# Mutations in an antibody Fv against a phage integrase family recombinase

The target is a site-specific recombinase of the phage integrase family from Actinomycetes, or possibly one domain of it.

Target sequence: MRLMVRMAAELGMRRGEVARAHTRDLVRDLAGWSLVVHGKGGKTRVIPLPHSLADELLDHDPGFFFPGADHGHLSPAWVGKLVGRALPEGVTMHALRHAFASTGFARTRNLVAVQRALGHASPSTTLRYILVPDDDVREVVEAIA

Starting Fv, with each chain numbered sequentially: VH: QVQLQESGPGLVKPSETLSLTCTVSGFSITEKSFHWVRQAPGKGLEWLGVILPDGETEYNTPFTSRLTISVDTSKNQFSLKLSSVTAADTAVYYCARLPKRRGSHWGQGTLVTVSS VL: EIVLTQSPDFQSVTPKEKVTITCRASQSVGAWLHWYQQKPDQSPKLLIKHVDILESGIPSRFSGSGSGTDFTLTINSLEAEDAATYYCQQSYSELITFGQGTKLEIK

Structure prediction before any mutation:
């Protein structure tokens, strides 16, 4: 359960993506470990992992991280229910994904990177989660001077 | 500080059941998965199966009809039973924790000879 | 079943030489490939996990490399104590498999 919350909050994953996560989706490159996330429509994206989350995921036996009766894993609905029980009243798993997007943009100012982390096909979808601060607009104008 | 120790008879007659126990210290058997691996004299390592924290088991294909791995949580032990043994089952049997973040752990191994 | 094929099966080597052992998987195992050393009458000992992560207490002369299906264990200045049999092992699949082993002897 705590791991489900971490994946939603720290990686911006949807409940279905968390439910289907499998140890074979862990991949490594020169920069460290990443998770291949299987999103809507059979699309995939690769999200770099924080070191402590990677360590926790690597400590699993081969298989789904969350085993269950839905083709070997927990159903997305059940993941959403379990995560909701672990969160403060009124906070949902979808709210964690919104927080990931808004915090990620606020700290990096990189809309495209946030879009790719969330698995959005269009920047307009990502923009629904994000406000562009007035300071960013000023920075663009001042950079031209 | 993690230790695994195999125990059981070193001699088993053909057609009988080979039975071994692994005693685990340093971990609760309910928190981690544990494996059985064997090695025939002069041969390589052969994975037999695993028992997972939830009690589920996976067995290597050649052994699915003969192998049972079970757990005794009160003694922090897990066991192996291999039925209908032949001379081909003569091997050193290891219990092991395979590679995780904090390494791996193997018992010292116990030789089981299948002979009349 | 994922078959791991090691090469060579056997090698007689001189101390201080570089030794290379390969492991080829029948399908991609990603980074779920590990290396063990086994000396006579001893249990296997983990050397390298996840392709190239050296286990604590293992000398830096040991290293690993590779990806996908082709992996290499390297000993960059063989010492007499390295005479042993070496195994690769994959944990990509629930069905764990080992390579057939590579025996190194000192000339």
């Amino acid at each position: 359960m705590r791991l489900m919350v971490r994946m939603a909050a720290e990686l911006g994953m949807r409940r279905g993506e968390v439910a289907r996560a499998h140890t074979r989706d862990l991949v490594r490159d020169l920069a460290g470990w990443s998770l291949v996330v299987h999103g809507k429509g059979g699309k995939t994206r690769v999200i770099p992992l924080p070191h402590s989350l990677a360590d926790e995921l690597l400590d699993h036996d081969p298989g789904f991280f969350f085993p269950g009766a839905d083709h070997g894993h927990l159903s997305p609905a059940w993941v959403g229910k379990l995560v909701g029980r672990a969160l403060p009243e009124g906070v949902t798993m979808h709210a964690l994904r919104h927080a990931f997007a808004s915090t990620g943009f606020a700290r990096t100012r990189n809309l495209v990177a946030v879009q790719r982390a969330l698995g959005h096909a269009s920047p307009s979808t990502t923009l629904r989660y994000i406000l562009v601060p007035d300071d960013d607009v000023r920075e663009v104008v001042e950079a031209i001077a | 500080q993690v230790q695994l120790q195999e125990s059981g008879p070193g001699l088993v007659k053909p057609s009988e059941t080979l039975s071994l126990t692994c005693t685990v210290s340093g971990f609760s058997i309910t928190e981690k998965s544990f494996h059985w691996v064997r090695q025939a004299p002069g041969k390589g390592l052969e994975w037999l199966g695993v028992i997972l924290p939830d009690g589920e088991t996976e067995y290597n294909t050649p052994f699915t009809s003969r192998l049972t791995i079970s757990v005794d949580t009160s003694k922090n032990q897990f066991s192996l039973k291999l039925s209908s043994v032949t001379a081909a089952d003569t091997a050193v049997y290891y219990c092991a924790r395979l590679p995780k973040r904090r390494g791996s752990h193997w018992g010292q191994g116990t030789l089981v000879t299948v002979s009349s | 079943e994922i078959v791991l094929t090691q090469s060579p099966d056997f090698q007689s080597v001189t101390p201080k030489e570089k030794v290379t052992i390969t492991c080829r998987a029948s399908q991609s195992v990603g980074a779920w490939l590990h290396w063990y050393q086994q000396k006579p009458d001893q249990s296997p000992k983990l050397l390298i996990k996840h392709v190239d992560i050296l286990e604590s207490g293992i000398p830096s002369r040991f290293s690993g490399s590779g990806s996908g299906t082709d992996f290499t264990l390297t000993i960059n200045s063989l010492e007499a104590e390295d005479a042993a049999t070496y195994y690769c092992q994959q944990s990509y699949s629930e069905l764990i498999t080992f390579g057939q082993g590579t025996k190194l002897e000192i000339k």

All structures here are computed models, and all binding outcomes are predictions drawn from them, not measurements.

## Light W32M

The light W32M mutant is predicted to keep the affinity of the starting design. In CDR-L1, light Trp32 lies against target Thr23, Leu26 and Leu58. Methionine retains Leu26 and exchanges the others for target Trp33, so one largely hydrophobic arrangement appears to stand in for another. The starting design is retained.

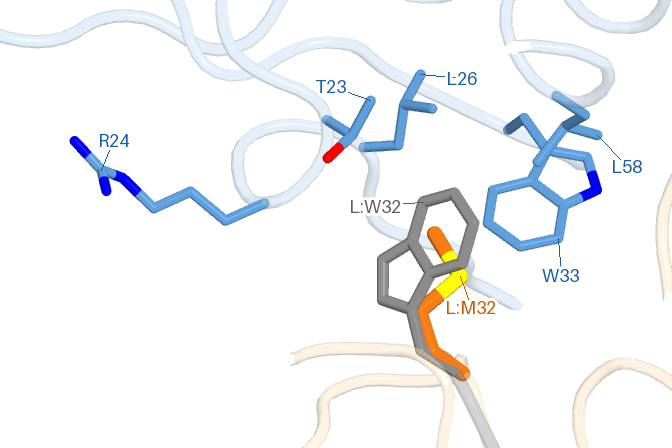
Light W32M, with the old side chain in gray, the new in orange, and target Thr23, Arg24, Leu26, Trp33 and Leu58 in blue. Each close-up shows one of several predicted models, with close polar atoms joined by dashes; the text follows the consensus of the predictions, so the two can differ.

## Heavy S33K + heavy H35R + light D52R + light S93F

This mutant loses much of its predicted affinity. Beforehand, heavy Ser33 hydrogen-bonds to target Asp61, which heavy His35 grazes. Light Asp52 forms a salt bridge with target Arg28, and light Ser93 just reaches target Pro62.

The mutant cannot be placed reliably on the target. Facing Arg28 with another arginine is a plausible cause, as is crowding around Asp61, but the effects cannot be separated. None of the mutations is kept.

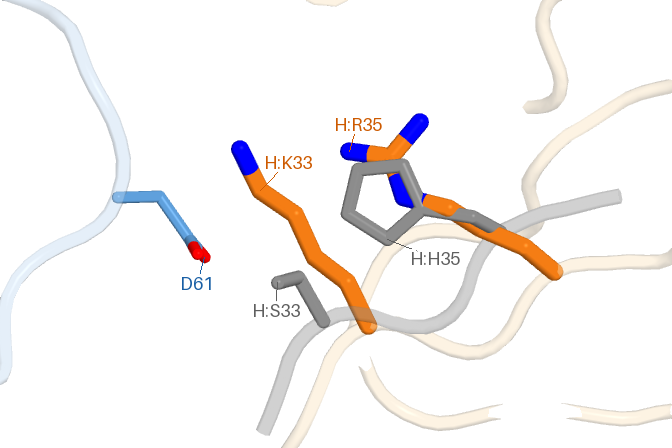
Heavy S33K + heavy H35R beside target Asp61.

## Heavy E56G + heavy R101Q + light W32M + light I53E

This mutant behaves as an improved binder in the model and becomes the best design so far. In CDR-L2, light Ile53 only rests against target Arg28, whereas glutamate forms a salt bridge with it and a hydrogen bond to target Trp33. In CDR-H3, heavy Arg101 contacts target Asp55 and makes a backbone hydrogen bond to target Asp59. Glutamine trades that bond for one to Asp55 and also packs against target Leu58.

Light Met32 repeats the shift toward target Trp33 that is neutral alone, and heavy position 56 has no lasting contact as glutamate or glycine. The new polar pairings may explain the gain, though no single mutation can be credited. All four are carried forward.

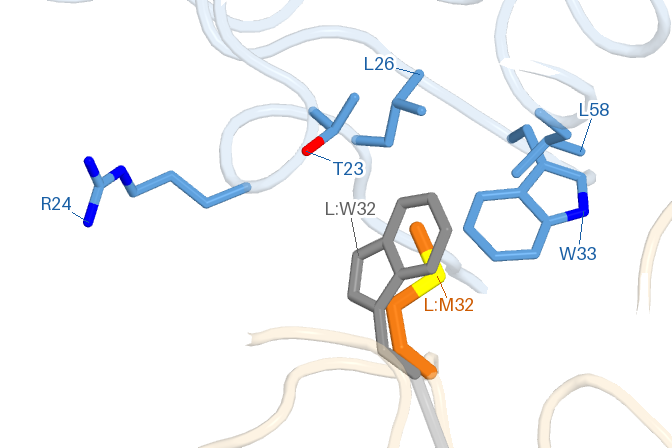
Light W32M among target Thr23, Arg24, Leu26, Trp33 and Leu58.

## Heavy L52R

With heavy L52R, predicted binding comes out about equal to that of the best design so far. The CDR-H2 leucine packs against target Asp61. Arginine only brushes target Asp61 and Pro62, forming no salt bridge despite its complementary charge. The hydrogen bond from light Glu53 to target Trp33 also disappears, at little apparent cost. Leucine stays.

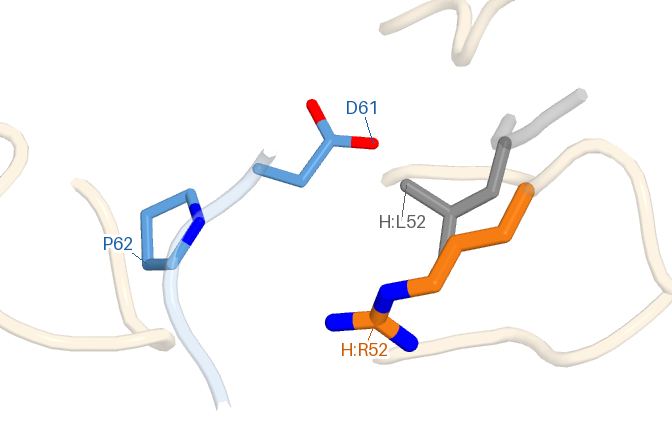
Heavy L52R next to target Asp61 and Pro62.

## Heavy Q101G

The heavy Q101G mutant is expected to lose affinity. Removing the glutamine side chain removes its hydrogen bond to target Asp55 and its packing against target Asp55 and Leu58. Glycine bonds to Leu58, backbone to backbone, and heavy Lys100 gains contact with target Asp61, but these apparently do not compensate. Glutamine is retained.

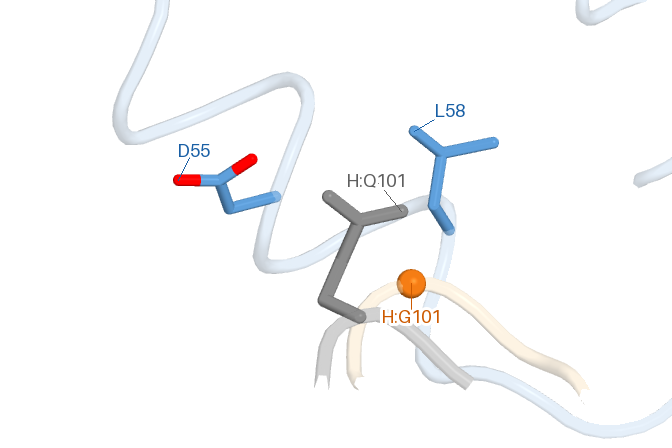
Heavy Q101G with target Asp55 and Leu58.

## Light M32I + light S91A + light Y92R + light S93R

This mutant suffers a large loss of computed affinity and yields no dependable complex. In the best design so far, light Met32 meets target Leu26 and Trp33, light Tyr92 lies against target Arg24, and light Ser91 and Ser93 skim target Pro62. The new CDR-L3 arginines may repel Arg24, and branched isoleucine may fit less well than flexible methionine. The cause is unresolved, and the set is dropped.

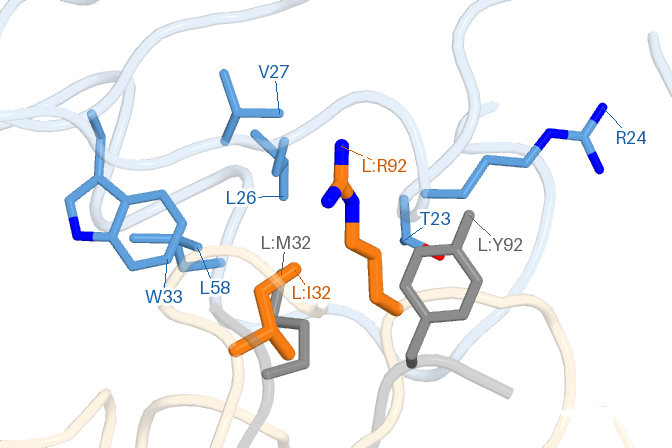
Light M32I + light Y92R with target Thr23, Arg24, Leu26, Val27, Trp33 and Leu58.

## Light Y92D

Light Y92D behaves as a severely compromised binder in the model, with no well-defined placement on the target. Aspartate could in principle pair with target Arg24, but it is short and lacks the broad ring that tyrosine lays against that residue. The inference is that packing matters more here than opposite charge. Tyrosine stays.

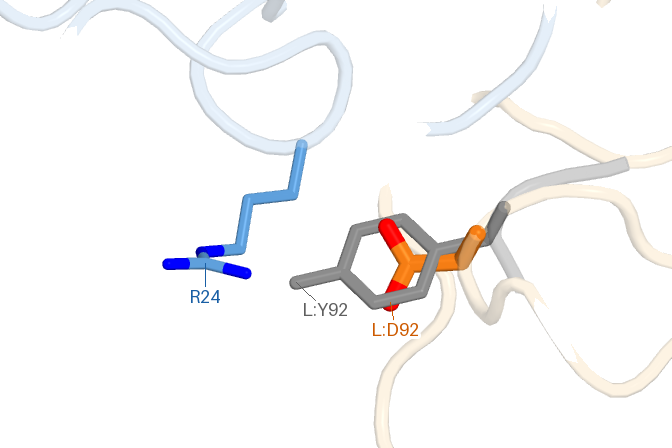
Light Y92D beside target Arg24.

## Light Y92W

With light Y92W, modeled binding roughly matches that of the best design so far. Tryptophan rests on target Arg24 as tyrosine does, consistent with the general tendency of aromatic faces to associate with arginine. The larger ring brings no evident benefit and is not adopted.

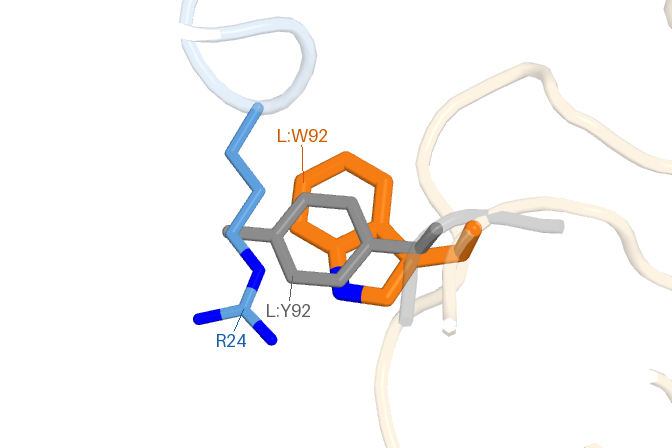
Light Y92W beside target Arg24.

## Light H50V

The light H50V mutant is predicted to lose a great deal of affinity. Light His50, in CDR-L2, makes a backbone hydrogen bond to target Arg28 and packs against target Trp33 and Leu58. With valine, no binding mode is credible enough to read contacts from. A small, branched side chain probably cannot replace the reach and polarity of the imidazole ring, and histidine is kept.

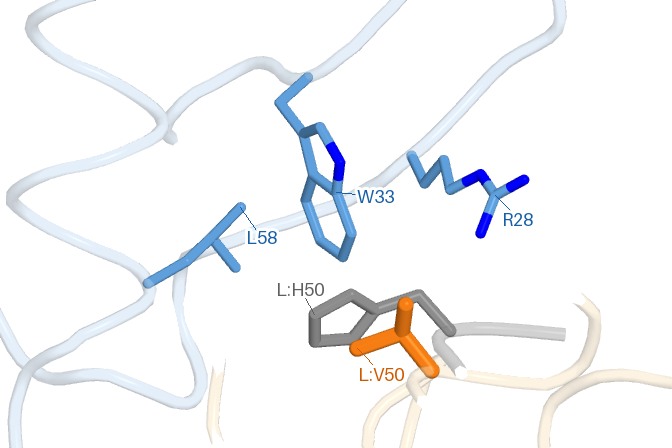
Light H50V with target Arg28, Trp33 and Leu58.

## Heavy L52Q + light A31V + light Y92H + light E94R

This mutant's predicted affinity falls sharply, and its position on the target is uncertain. Each replaced residue has a packing role: heavy Leu52 against target Asp61, light Ala31 against target Arg28 and Trp33, light Tyr92 against target Arg24, and light Glu94 against target Pro62. Added bulk at light 31, a smaller polar ring at light 92 or reversed charge at light 94 could each contribute. All four mutations are discarded.

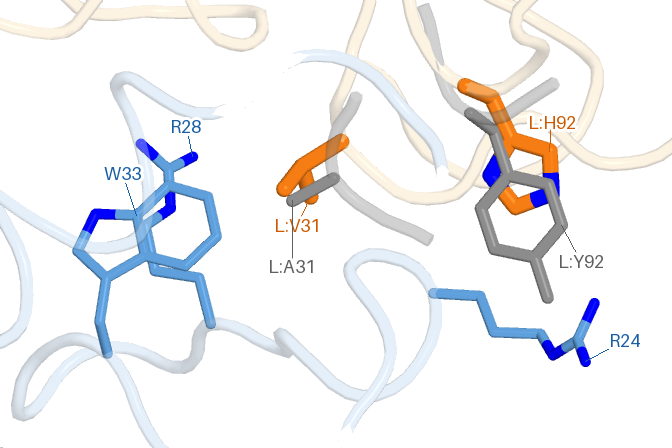
Light A31V + light Y92H with target Arg24, Arg28 and Trp33.

## Heavy S33G

Heavy S33G behaves as a stronger binder in the model and becomes the best design so far. The CDR-H1 serine hydrogen-bonds to target Asp61, and glycine holds the same partner through a backbone hydrogen bond. Elsewhere, light Glu94 gains a hydrogen bond to target His22 and contact with target Gly63. Losing the side chain may let this target loop settle more closely against the Fv.

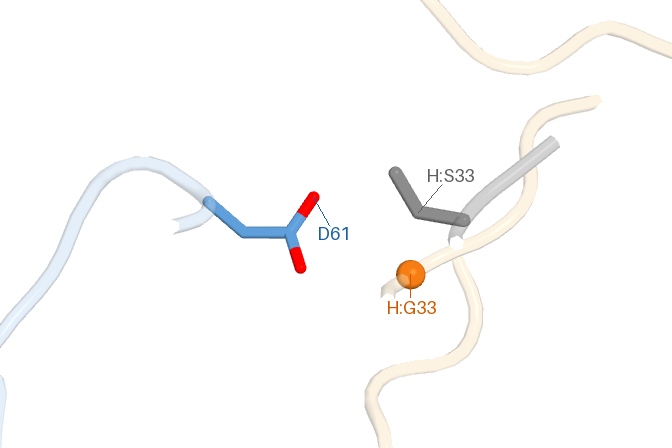
Heavy S33G next to target Asp61.

## Heavy G33D

With heavy G33D, predicted binding comes out far weaker than for the best design so far, and no reliable complex emerges. The mutation puts a carboxylate at the very position whose backbone bonds to target Asp61, with target Asp59 nearby. Charge repulsion and crowding are both likely, and glycine is retained.

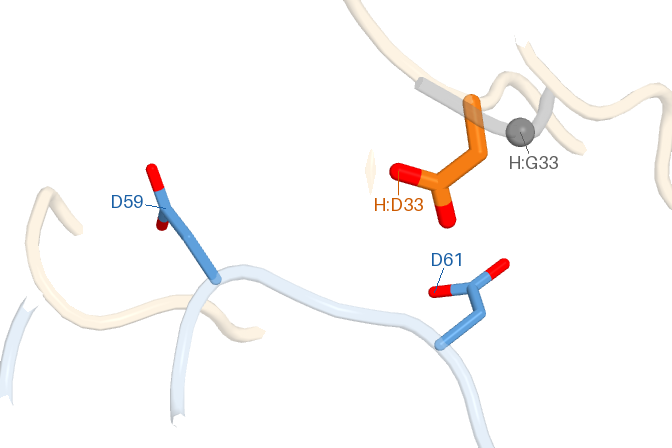
Heavy G33D with target Asp59 and Asp61.

## Heavy K100V

The heavy K100V mutant is predicted to gain a great deal of affinity and becomes the best design so far. Although heavy Lys100 forms a salt bridge with target Asp61 in the starting design, by this stage it only grazes target Leu58 and Asp59. Valine has no persistent target contact at all.

The new interactions arise elsewhere: heavy Lys32 forms a salt bridge with target Glu56, and heavy Arg102 pairs with target Asp55 and Glu56. Valine may favor a CDR-H3 shape that presents these basic residues to the acidic helix. A residue can thus matter without itself touching the target.

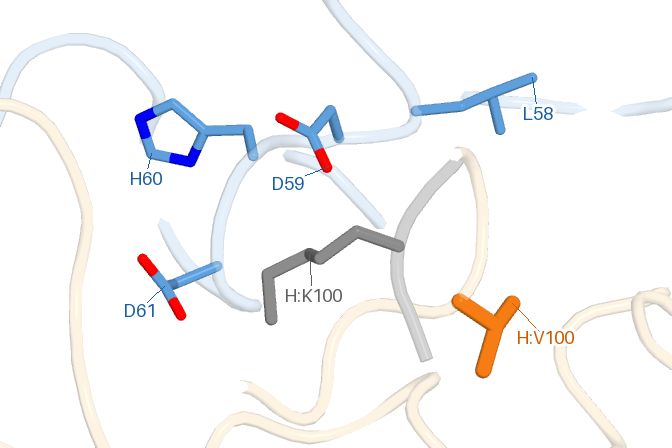
Heavy K100V with target Leu58, Asp59, His60 and Asp61.

## Heavy D54E

The heavy D54E mutant keeps about the same predicted affinity. In CDR-H2, aspartate scarcely reaches target Pro67, while glutamate, longer by a methylene group, packs against it. This added contact seems to be worth little, and aspartate stays.

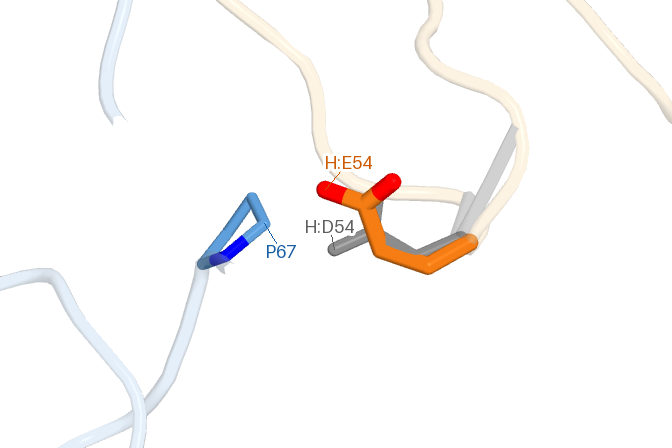
Heavy D54E beside target Pro67.

## Heavy G33P

Heavy G33P behaves as a weaker binder in the model. Proline packs against target Asp61 but has no amide hydrogen to donate, and the backbone hydrogen bond is lost. Heavy Leu52 also parts from Asp61, and heavy Lys32 and Arg102 lose their salt bridges to target Glu56. The rigid ring appears to disturb the fit beyond its own site, and glycine is kept.

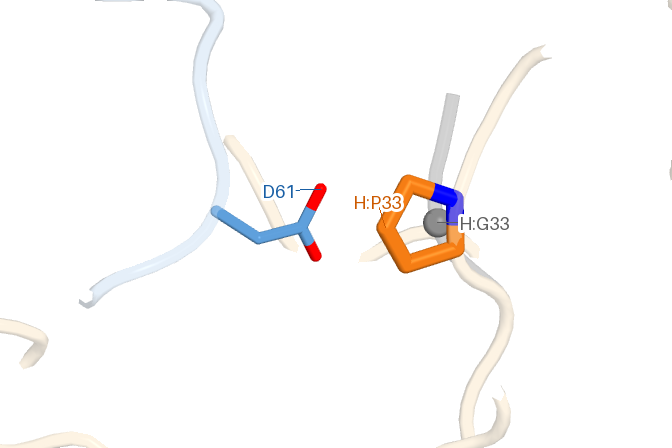
Heavy G33P next to target Asp61.

## Heavy G33R + heavy R102F + light E53M + light E94D

With these mutations, computed binding comes out far weaker than for the best design so far. Heavy Phe102 touches target Asp55 and Asp59 but cannot reproduce arginine's salt bridges to them and to target Glu56. Light Met53 gives up the salt bridge to target Arg28, only brushing it and target Trp33. The shorter light Asp94 loses target His22 and Gly63 and just reaches target Pro62.

Heavy Arg33 replaces glycine's bond to target Asp61 with packing and a hydrogen bond to the Pro62 backbone, and heavy Pro99 gains contact with target His60. However, heavy Lys32 loses its salt bridges and heavy Leu52 its packing. The widespread loss of charge pairing probably dominates, though no one mutation can be blamed. None is kept.

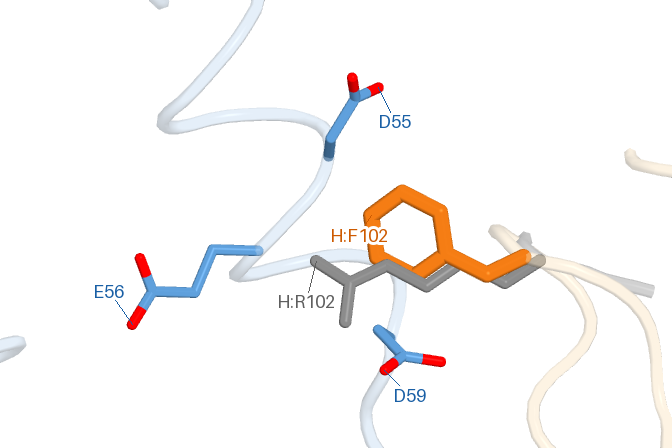
Heavy R102F with target Asp55, Glu56 and Asp59.

## Light Y92F

The light Y92F mutant is expected to keep the affinity of the best design so far. Phenylalanine preserves the packing against target Arg24, suggesting that the ring does the work and the hydroxyl is dispensable. Tyrosine is retained.

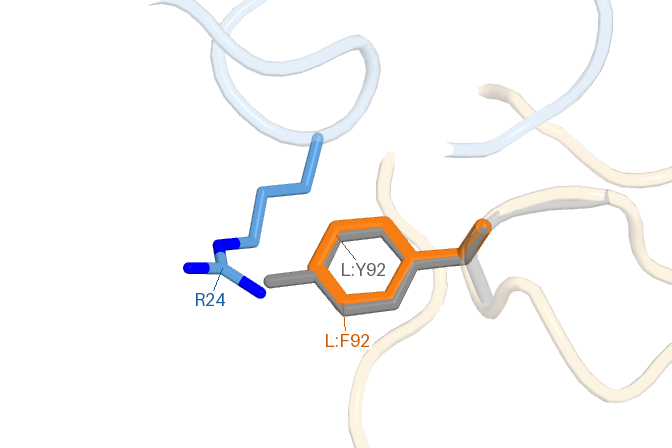
Light Y92F beside target Arg24.

## The final design

The best design overall carries heavy S33G + E56G + K100V + R101Q and light W32M + I53E. It is predicted to bind far more strongly than the starting Fv, and its interface is modeled with confidence.

Final Fv: VH: QVQLQESGPGLVKPSETLSLTCTVSGFSITEKGFHWVRQAPGKGLEWLGVILPDGGTEYNTPFTSRLTISVDTSKNQFSLKLSSVTAADTAVYYCARLPVQRGSHWGQGTLVTVSS VL: EIVLTQSPDFQSVTPKEKVTITCRASQSVGAMLHWYQQKPDQSPKLLIKHVDELESGIPSRFSGSGSGTDFTLTINSLEAEDAATYYCQQSYSELITFGQGTKLEIK

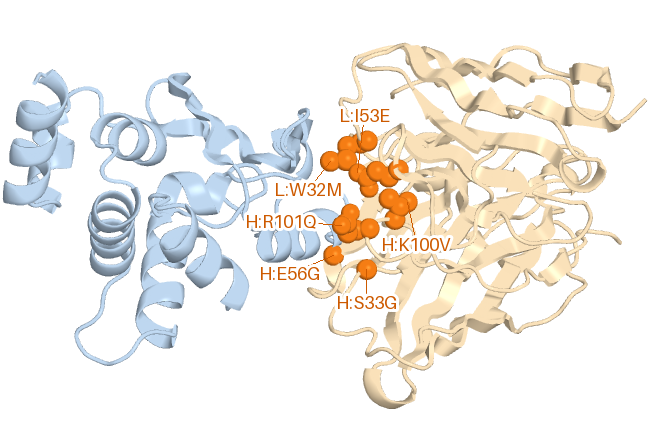
The whole final complex, with the target in pale blue, the binder in pale orange and the side chains that differ from the start as orange spheres.

## What the target wants from a binder

The predictions favor well-placed positive charge opposite target Asp55, Glu56, Asp59 and Asp61. Heavy Lys32, Arg97 and Arg102 supply the salt bridges, while heavy Gln101 adds hydrogen bonding and packing that glycine does not replace. Extra positive charge is not automatically useful: arginine adds nothing at heavy 52, and valine is much preferred to lysine at heavy 100.

At target Asp61, the models favor heavy Gly33 and its backbone hydrogen bond, accompanied by a hydrogen bond from heavy His35 and packing from heavy Leu52 and Pro99. Serine at heavy 33 does less well, and proline and especially aspartate are best avoided.

On the light chain, the favored design pairs Asp52 and Glu53 with target Arg28, and hydrogen-bonds Glu94 to target His22. Light Ala31, Met32 and His50 gather around target Trp33. Tryptophan serves about as well as methionine at light 32 in the starting design, but valine at light 50 is strongly disfavored. Opposite target Arg24, the predictions favor tyrosine, phenylalanine or tryptophan at light 92 and weigh heavily against aspartate, despite its complementary charge.